The target was an archaeal WGR domain-containing protein.

Target sequence: MKSSRKVGRRDEAMMNKKDEEMKKQVIFMYSTVHLLKKDKIRFYYALKGRDGKTGIVKRYQVEQLGRTVLFVEEKYAKEVHDFLNYWKCKYTTKEVFLKE

Starting nanobody sequence, numbered sequentially: DVQLVESGGGLVQPGGSLRLSCAASGFTLGDYALGWFRQAPGKEREFIGAITAKNGREYYEVSEKGRFTISRDNSKNTLYLQMNSLRPEDTAVYYCAAFKNTPSGGLLEYWGQGTLVTVSS

All structures and effects on binding described here came from computation, not from measurement.

## Trial 1: Y59S

The swap Y59S in the binder's CDR2 weakened predicted binding, so the starting design stayed. The tyrosine had rested against target Q25, E63, F71 and L98, and with serine the binder could no longer be placed confidently on the target. Serine was probably too small to cover this partly hydrophobic patch of strands.

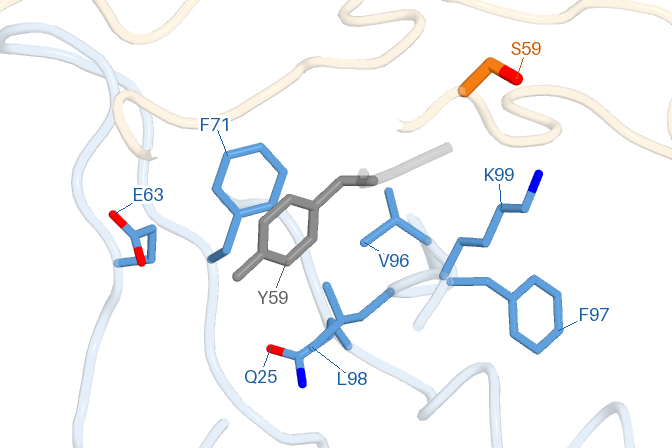
Y59S laid onto the earlier design's pose, with the old side chain in gray, the new one in orange, and target residues including Q25, E63, F71 and L98 in blue. Only one of the repeated predictions is pictured each time, with dashes for its possible hydrogen bonds; some don't hold up in repeat predictions, and the text doesn't count them.

## Trial 2: A33I

Predicted binding was also weaker with A33I in CDR1, and the swap was dropped. Alanine had only grazed target L65, and the isoleucine variant had no reliable pose. A bulky side chain that branches next to the backbone may have fitted poorly here, though there were no dependable contacts to confirm it.

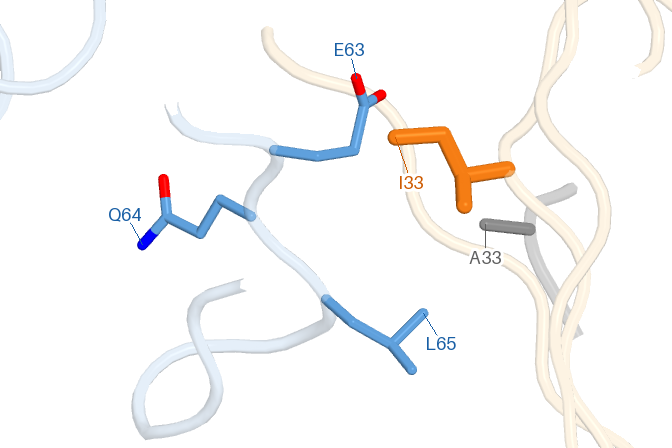
A33I beside target E63, Q64 and L65.

## Trial 3: E58K

Reversing a CDR2 charge with E58K left predicted binding about the same, and the swap was not kept. Both residues made a backbone-to-backbone hydrogen bond with target K99, a type of bond that needs no particular side chain. Elsewhere, the backbone of binder G105 lost its hydrogen bond to target K48 at no evident cost.

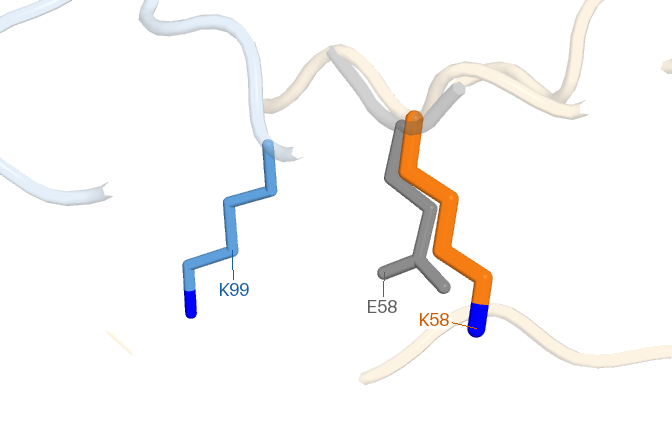
E58K next to target K99.

## Trial 4: E58M

E58M, at the same position, made predicted binding neither stronger nor weaker, so glutamate stayed. The backbone bond to target K99 persisted. Acidic, basic and nonpolar residues had now fared alike, suggesting that this position contributed mainly through its backbone.

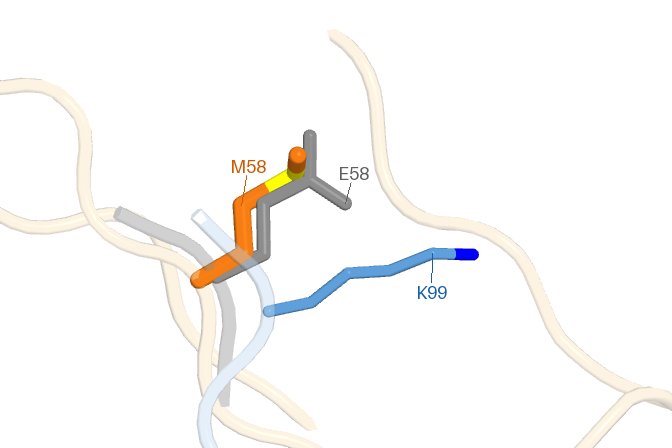
E58M next to target K99.

## Trial 5: Y59F and E109D

Together, Y59F in CDR2 and E109D in CDR3 gave weaker predicted binding and were discarded. Phenylalanine still lay against target Q25, F71 and L98 but, lacking the hydroxyl, lost contact with target E63. Binder E109 had hydrogen-bonded to the backbone of target R67, a loop residue that the shorter aspartate hardly reached. Either loss could have been responsible.

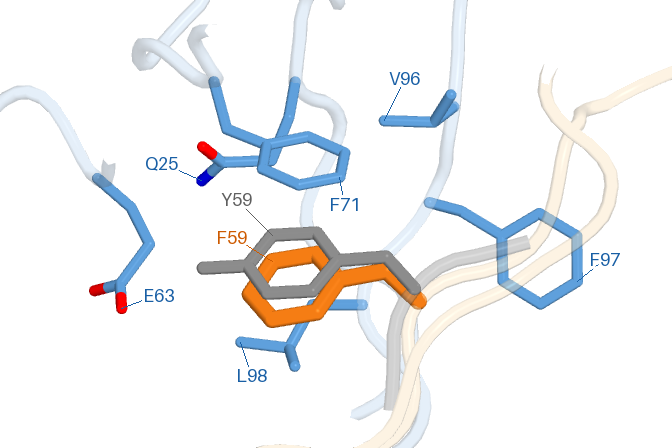
Y59F among target residues including Q25, E63, F71 and L98.

## Trial 6: T52S and Y59V

The CDR2 pair T52S and Y59V weakened predicted binding, and neither was kept. Binder T52 had touched target E63, while binder Y59 had covered target Q25, E63, F71 and L98. With both side chains reduced, the binder's placement became uncertain. Losing the aromatic ring was a plausible cause, given trial 1, but T52S may have contributed.

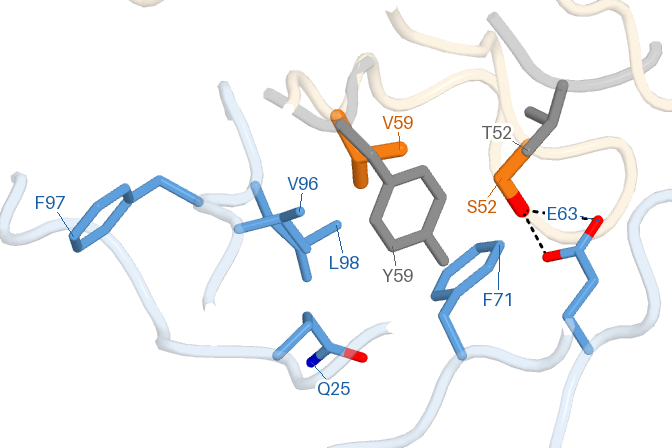
Y59V and T52S with target residues including Q25, E63, F71 and L98.

## Trial 7: L29I

Predicted binding was essentially unchanged by L29I in CDR1, and the starting design remained the best design so far. Neither side chain made a lasting contact with the target. Two hydrogen bonds disappeared elsewhere, from binder G105 to target K48 and from binder E109 to the backbone of target R67, which suggested that neither was worth much.

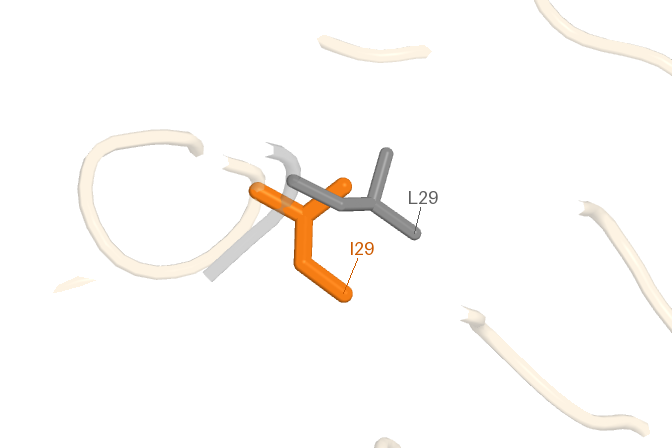
L29I, with no target residue near enough to be drawn.

## Trial 8: E58R and F99L

Combining E58R in CDR2 with F99L in CDR3 made predicted binding weaker, and the pair was dropped. Arginine preserved the backbone bond to target K99. Binder F99 had lain across target L65 and G66, whereas leucine reached only L65. Binder Y60 replaced V62 in packing against target F97, and the hydrogen bonds from binder G105 and E109 were again lost. Since position 58 had tolerated lysine, F99L was the likelier cause, although it was not tested alone.

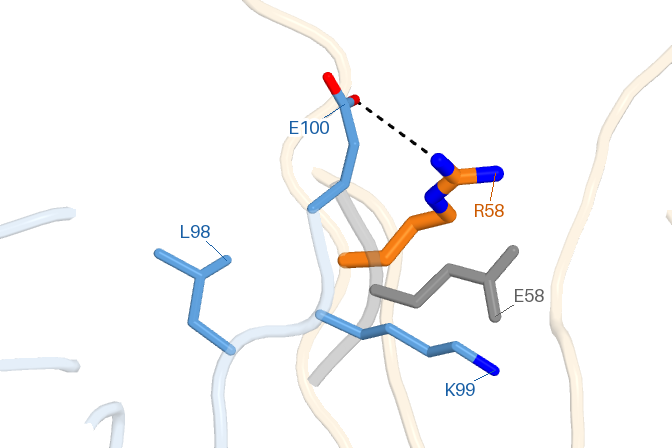
E58R near target L98, K99 and E100.

## Trial 9: N101E and L107W

With N101E and L107W, both in CDR3, predicted binding was much stronger, and this variant became the best design so far. Binder N101 had only brushed K48 on a target helix, but glutamate formed a salt bridge with it. Binder L107 had contacted target G66 and R67, and tryptophan extended that coverage to Q64 and L65.

The hydrogen bonds from binder G105 to target K48 and from binder E109 to target R67 were lost. A new charge pair and a broad ring lying along the target strand probably outweighed them, but the gain could not be divided between the swaps.

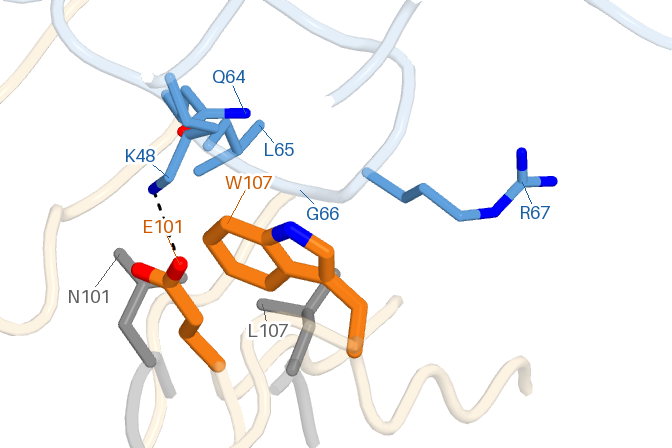
L107W and N101E with target K48, Q64, L65, G66 and R67.

## Trial 10: F99Q

On the new background, F99Q in CDR3 weakened predicted binding and was not carried forward. Glutamine stayed against target G66 but gave up target L65. Binder A33 and framework residue F37 gained contact with that leucine, apparently without making up the loss. The result suggested that the hydrophobic L65 was better covered by an aromatic ring at binder position 99 than by a polar amide.

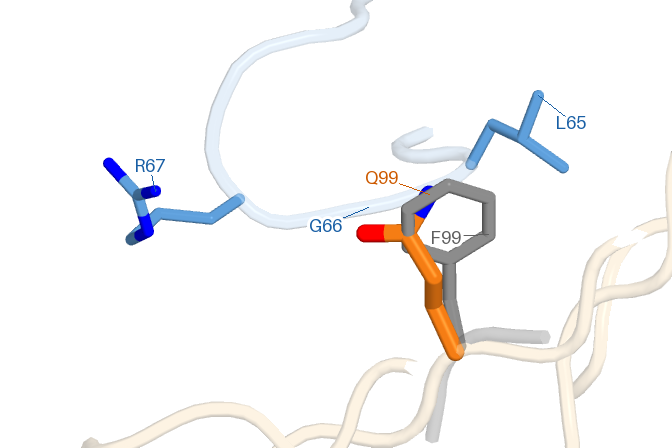
F99Q beside target L65, G66 and R67.

## Trial 11: A33S and L108F

A33S in CDR1 and L108F in CDR3 left predicted binding about where it was, and neither was adopted. Serine, like alanine, barely reached target L65, and binder position 108 had no consistent target contact with either side chain. The backbone of binder W107 gained a hydrogen bond to target R67, with no evident benefit.

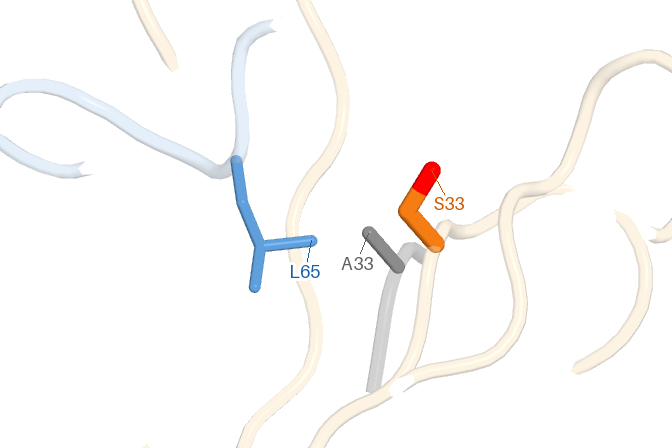
A33S near target L65.

## Trial 12: Y59F and W107A

Predicted binding became much weaker when Y59F in CDR2 was paired with W107A in CDR3, and both were discarded. Phenylalanine again lost target E63. The tryptophan had spanned target Q64 through R67, whereas alanine made only a glancing contact with R67. Uncovering that stretch probably explained why the drop was larger than in trial 5, which also included Y59F, though the backgrounds differed and neither swap was isolated.

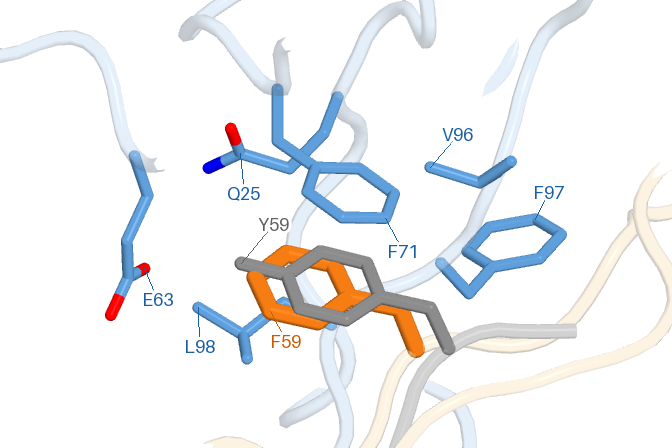
Y59F facing target residues including Q25, E63, F71 and L98.

## Trial 13: T52I and W107D

T52I in CDR2 with W107D in CDR3 produced no clear change in predicted binding, so the best design so far stood. Isoleucine contacted target E63 as threonine had, and binder N55 gained a hydrogen bond to the same residue. Aspartate gave up target Q64, L65 and G66 but stayed against R67 and formed a salt bridge with it. These new polar contacts may have offset the loss of the ring, as might the isoleucine itself.

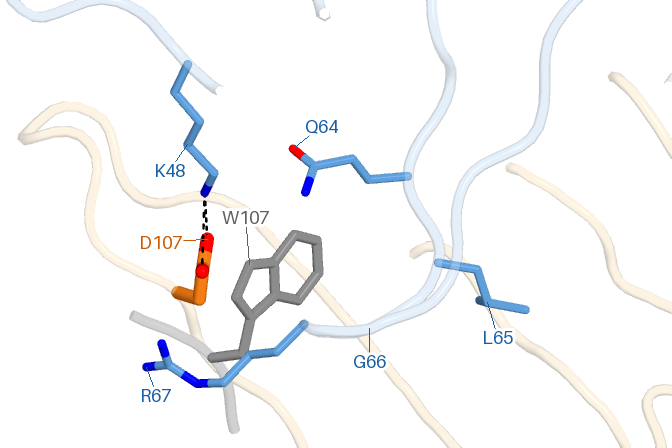
W107D with target K48, Q64, L65, G66 and R67.

## Trial 14: A33N

The single swap A33N in CDR1 strengthened predicted binding, and it joined N101E and L107W in the best design so far. Where alanine had scarcely touched target L65, asparagine packed against it and hydrogen-bonded to the backbone of target Q64 and L65.

The amide appeared to have both the reach and the chemistry to pair with backbone groups on this strand. That reading fitted the earlier variants, since serine was polar but shorter, and the isoleucine side chain added bulk without any means of hydrogen bonding.

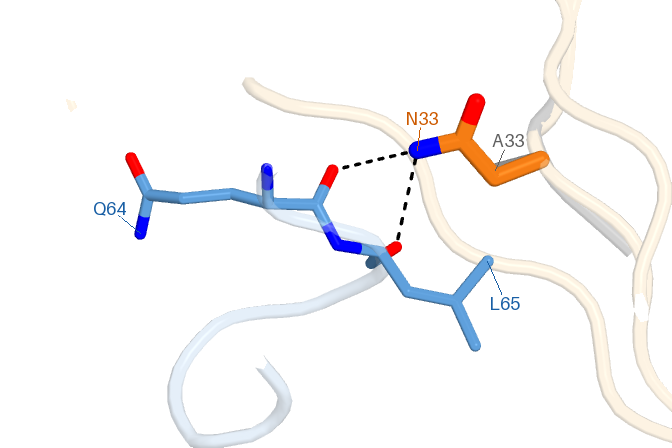
A33N beside target Q64 and L65.

## Trial 15: T52Y

T52Y in CDR2 led to weaker predicted binding, and threonine was retained. Threonine had contacted only target E63. Tyrosine packed against target E63, Q64, L65 and F71 and hydrogen-bonded to the backbone of E63 through L65. However, binder Y59 lost its contact with target E63, and binder R57 lost a salt bridge that it had by then formed with target E100. The large ring may have crowded its neighbors, costing more than its own contacts supplied.

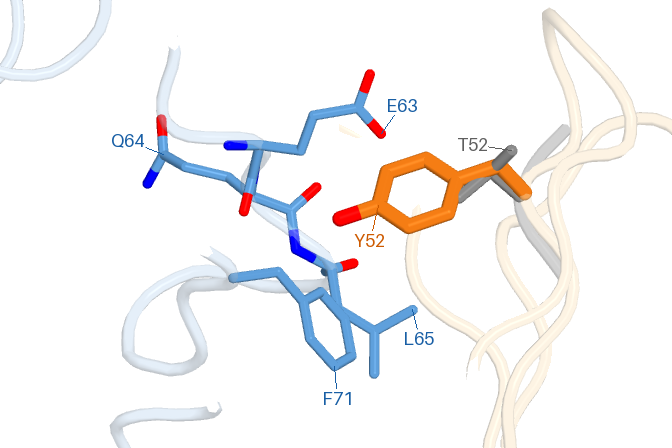
T52Y with target E63, Q64, L65 and F71, the old binder laid onto the new pose.

## Trial 16: E58D and F99N

The combination of E58D in CDR2 and F99N in CDR3 made predicted binding far weaker and was dropped. Aspartate maintained the backbone bond to target K99. Asparagine, like glutamine in trial 10, touched target G66 but lost L65. Poorer coverage of that leucine was the likeliest explanation, although aspartate, which tends to disfavor strand geometry, could have added a cost of its own.

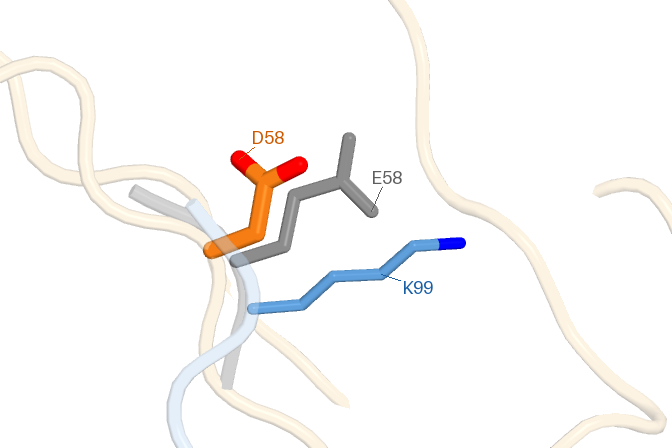
E58D next to target K99.

## Trial 17: N55H and W107D

Predicted binding was weaker with N55H in CDR2 and W107D in CDR3, so neither was kept. Binder N55 had lightly touched target E63, while histidine found no stable contact. Aspartate again lost target Q64, L65 and G66. It lay against target R67 and hydrogen-bonded to its backbone, but formed no salt bridge.

The compensating contacts of trial 13 were thus missing, which may have left the loss of tryptophan exposed. Both the partner swap and the background differed, however, so the effect of W107D alone remained unknown.

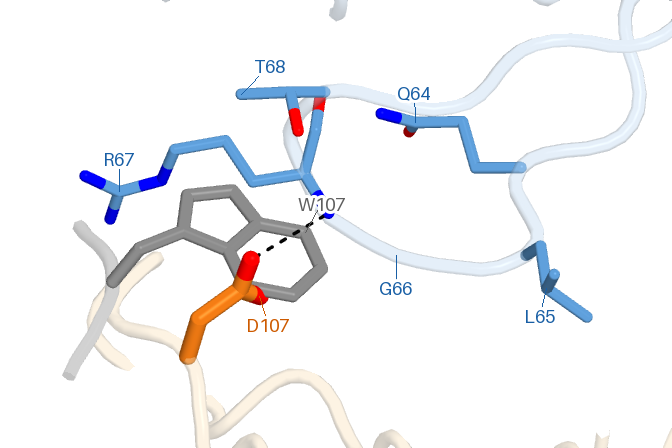
W107D alongside target Q64, L65, G66, R67 and T68.

## Trial 18: G105A

Adding a methyl group to CDR3 with G105A made no appreciable difference to predicted binding, and glycine stayed. Alanine packed against Y44 on a target helix, which glycine had only skimmed. Meanwhile, packing against target F97 passed from binder Y60 to V62. The added contact was perhaps too small to matter.

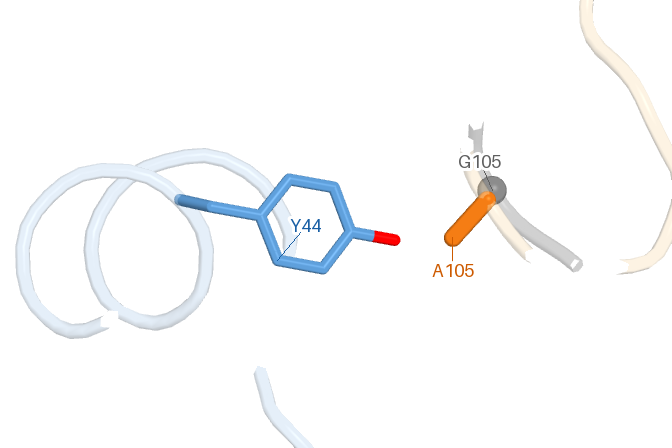
G105A near target Y44.

## Trial 19: L34V and R57H

Predicted binding held roughly steady with L34V in CDR1 and R57H in CDR2, and the pair was not adopted. Valine, like leucine, made only marginal contact with target L65. Histidine replaced the arginine's salt bridges to target E63 and E100 with hydrogen bonds, kept the contact with target L98 and also packed against E63. Binder T52 gained a hydrogen bond to target E63 as well. These acidic residues seemed to accept hydrogen-bond donors in place of a full positive charge.

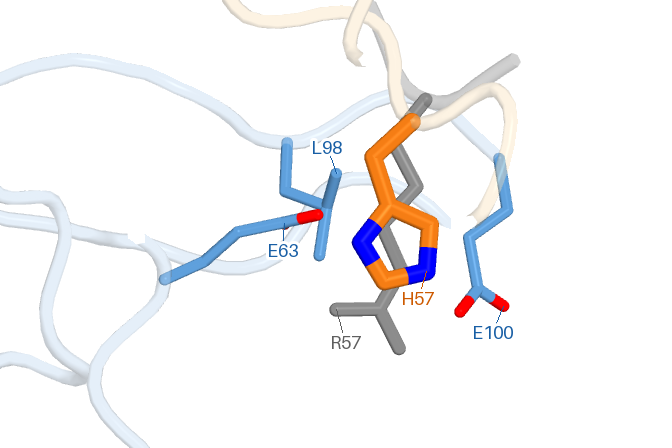
R57H with target E63, L98 and E100.

## The final design

The best design overall came from trial 14 and carried A33N, N101E and L107W. Its predicted binding was much stronger than that of the starting design, and its interface was modelled with confidence.

Final sequence: DVQLVESGGGLVQPGGSLRLSCAASGFTLGDYNLGWFRQAPGKEREFIGAITAKNGREYYEVSEKGRFTISRDNSKNTLYLQMNSLRPEDTAVYYCAAFKETPSGGWLEYWGQGTLVTVSS

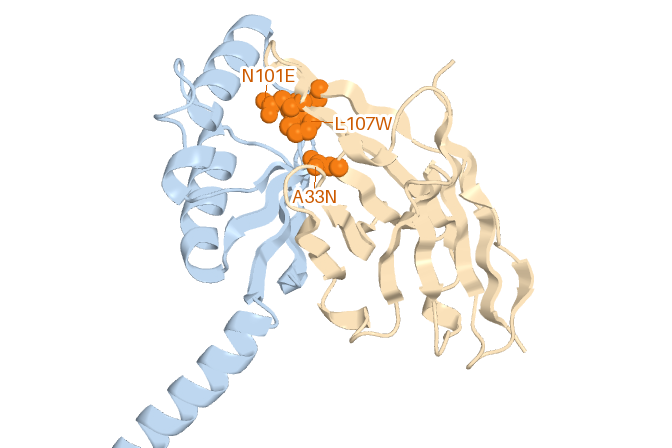
The whole final complex, with the target in pale blue, the binder in pale orange, and the side chains changed by A33N, N101E and L107W as orange spheres.

## What the predictions favored

Along target Q64 through R67, the predictions favored aromatic cover together with a well-placed amide. Binder F99 and W107 supplied the rings, and binder N33 bonded to the target backbone. Glutamate at binder position 101 paired with target K48, though its benefit was seen only together with W107. Aspartate at binder position 107 was tolerated alongside T52I, where it formed a salt bridge with target R67, but not alongside N55H.

In CDR2, the favored residues were tyrosine at 59, covering target Q25, E63, F71 and L98, a modestly sized side chain at 52, and a positive or hydrogen-bonding residue at 57 facing target E63 and E100. Binder positions 58, 60 and 62 paired through their backbones with target K99, F97 and E95, respectively. In the framework, F47 lay against target I27, F71 and V96, and binder E46 formed a salt bridge with target K94, but neither was varied.

The predictions argued against isoleucine at binder position 33, tyrosine at 52, small residues at 59 and polar amides at 99, and probably against alanine at 107. The swaps tried at binder positions 29, 34, 105 and 108, which had little or no target contact to begin with, brought no predicted gain, and neither did changing the side chain at 58.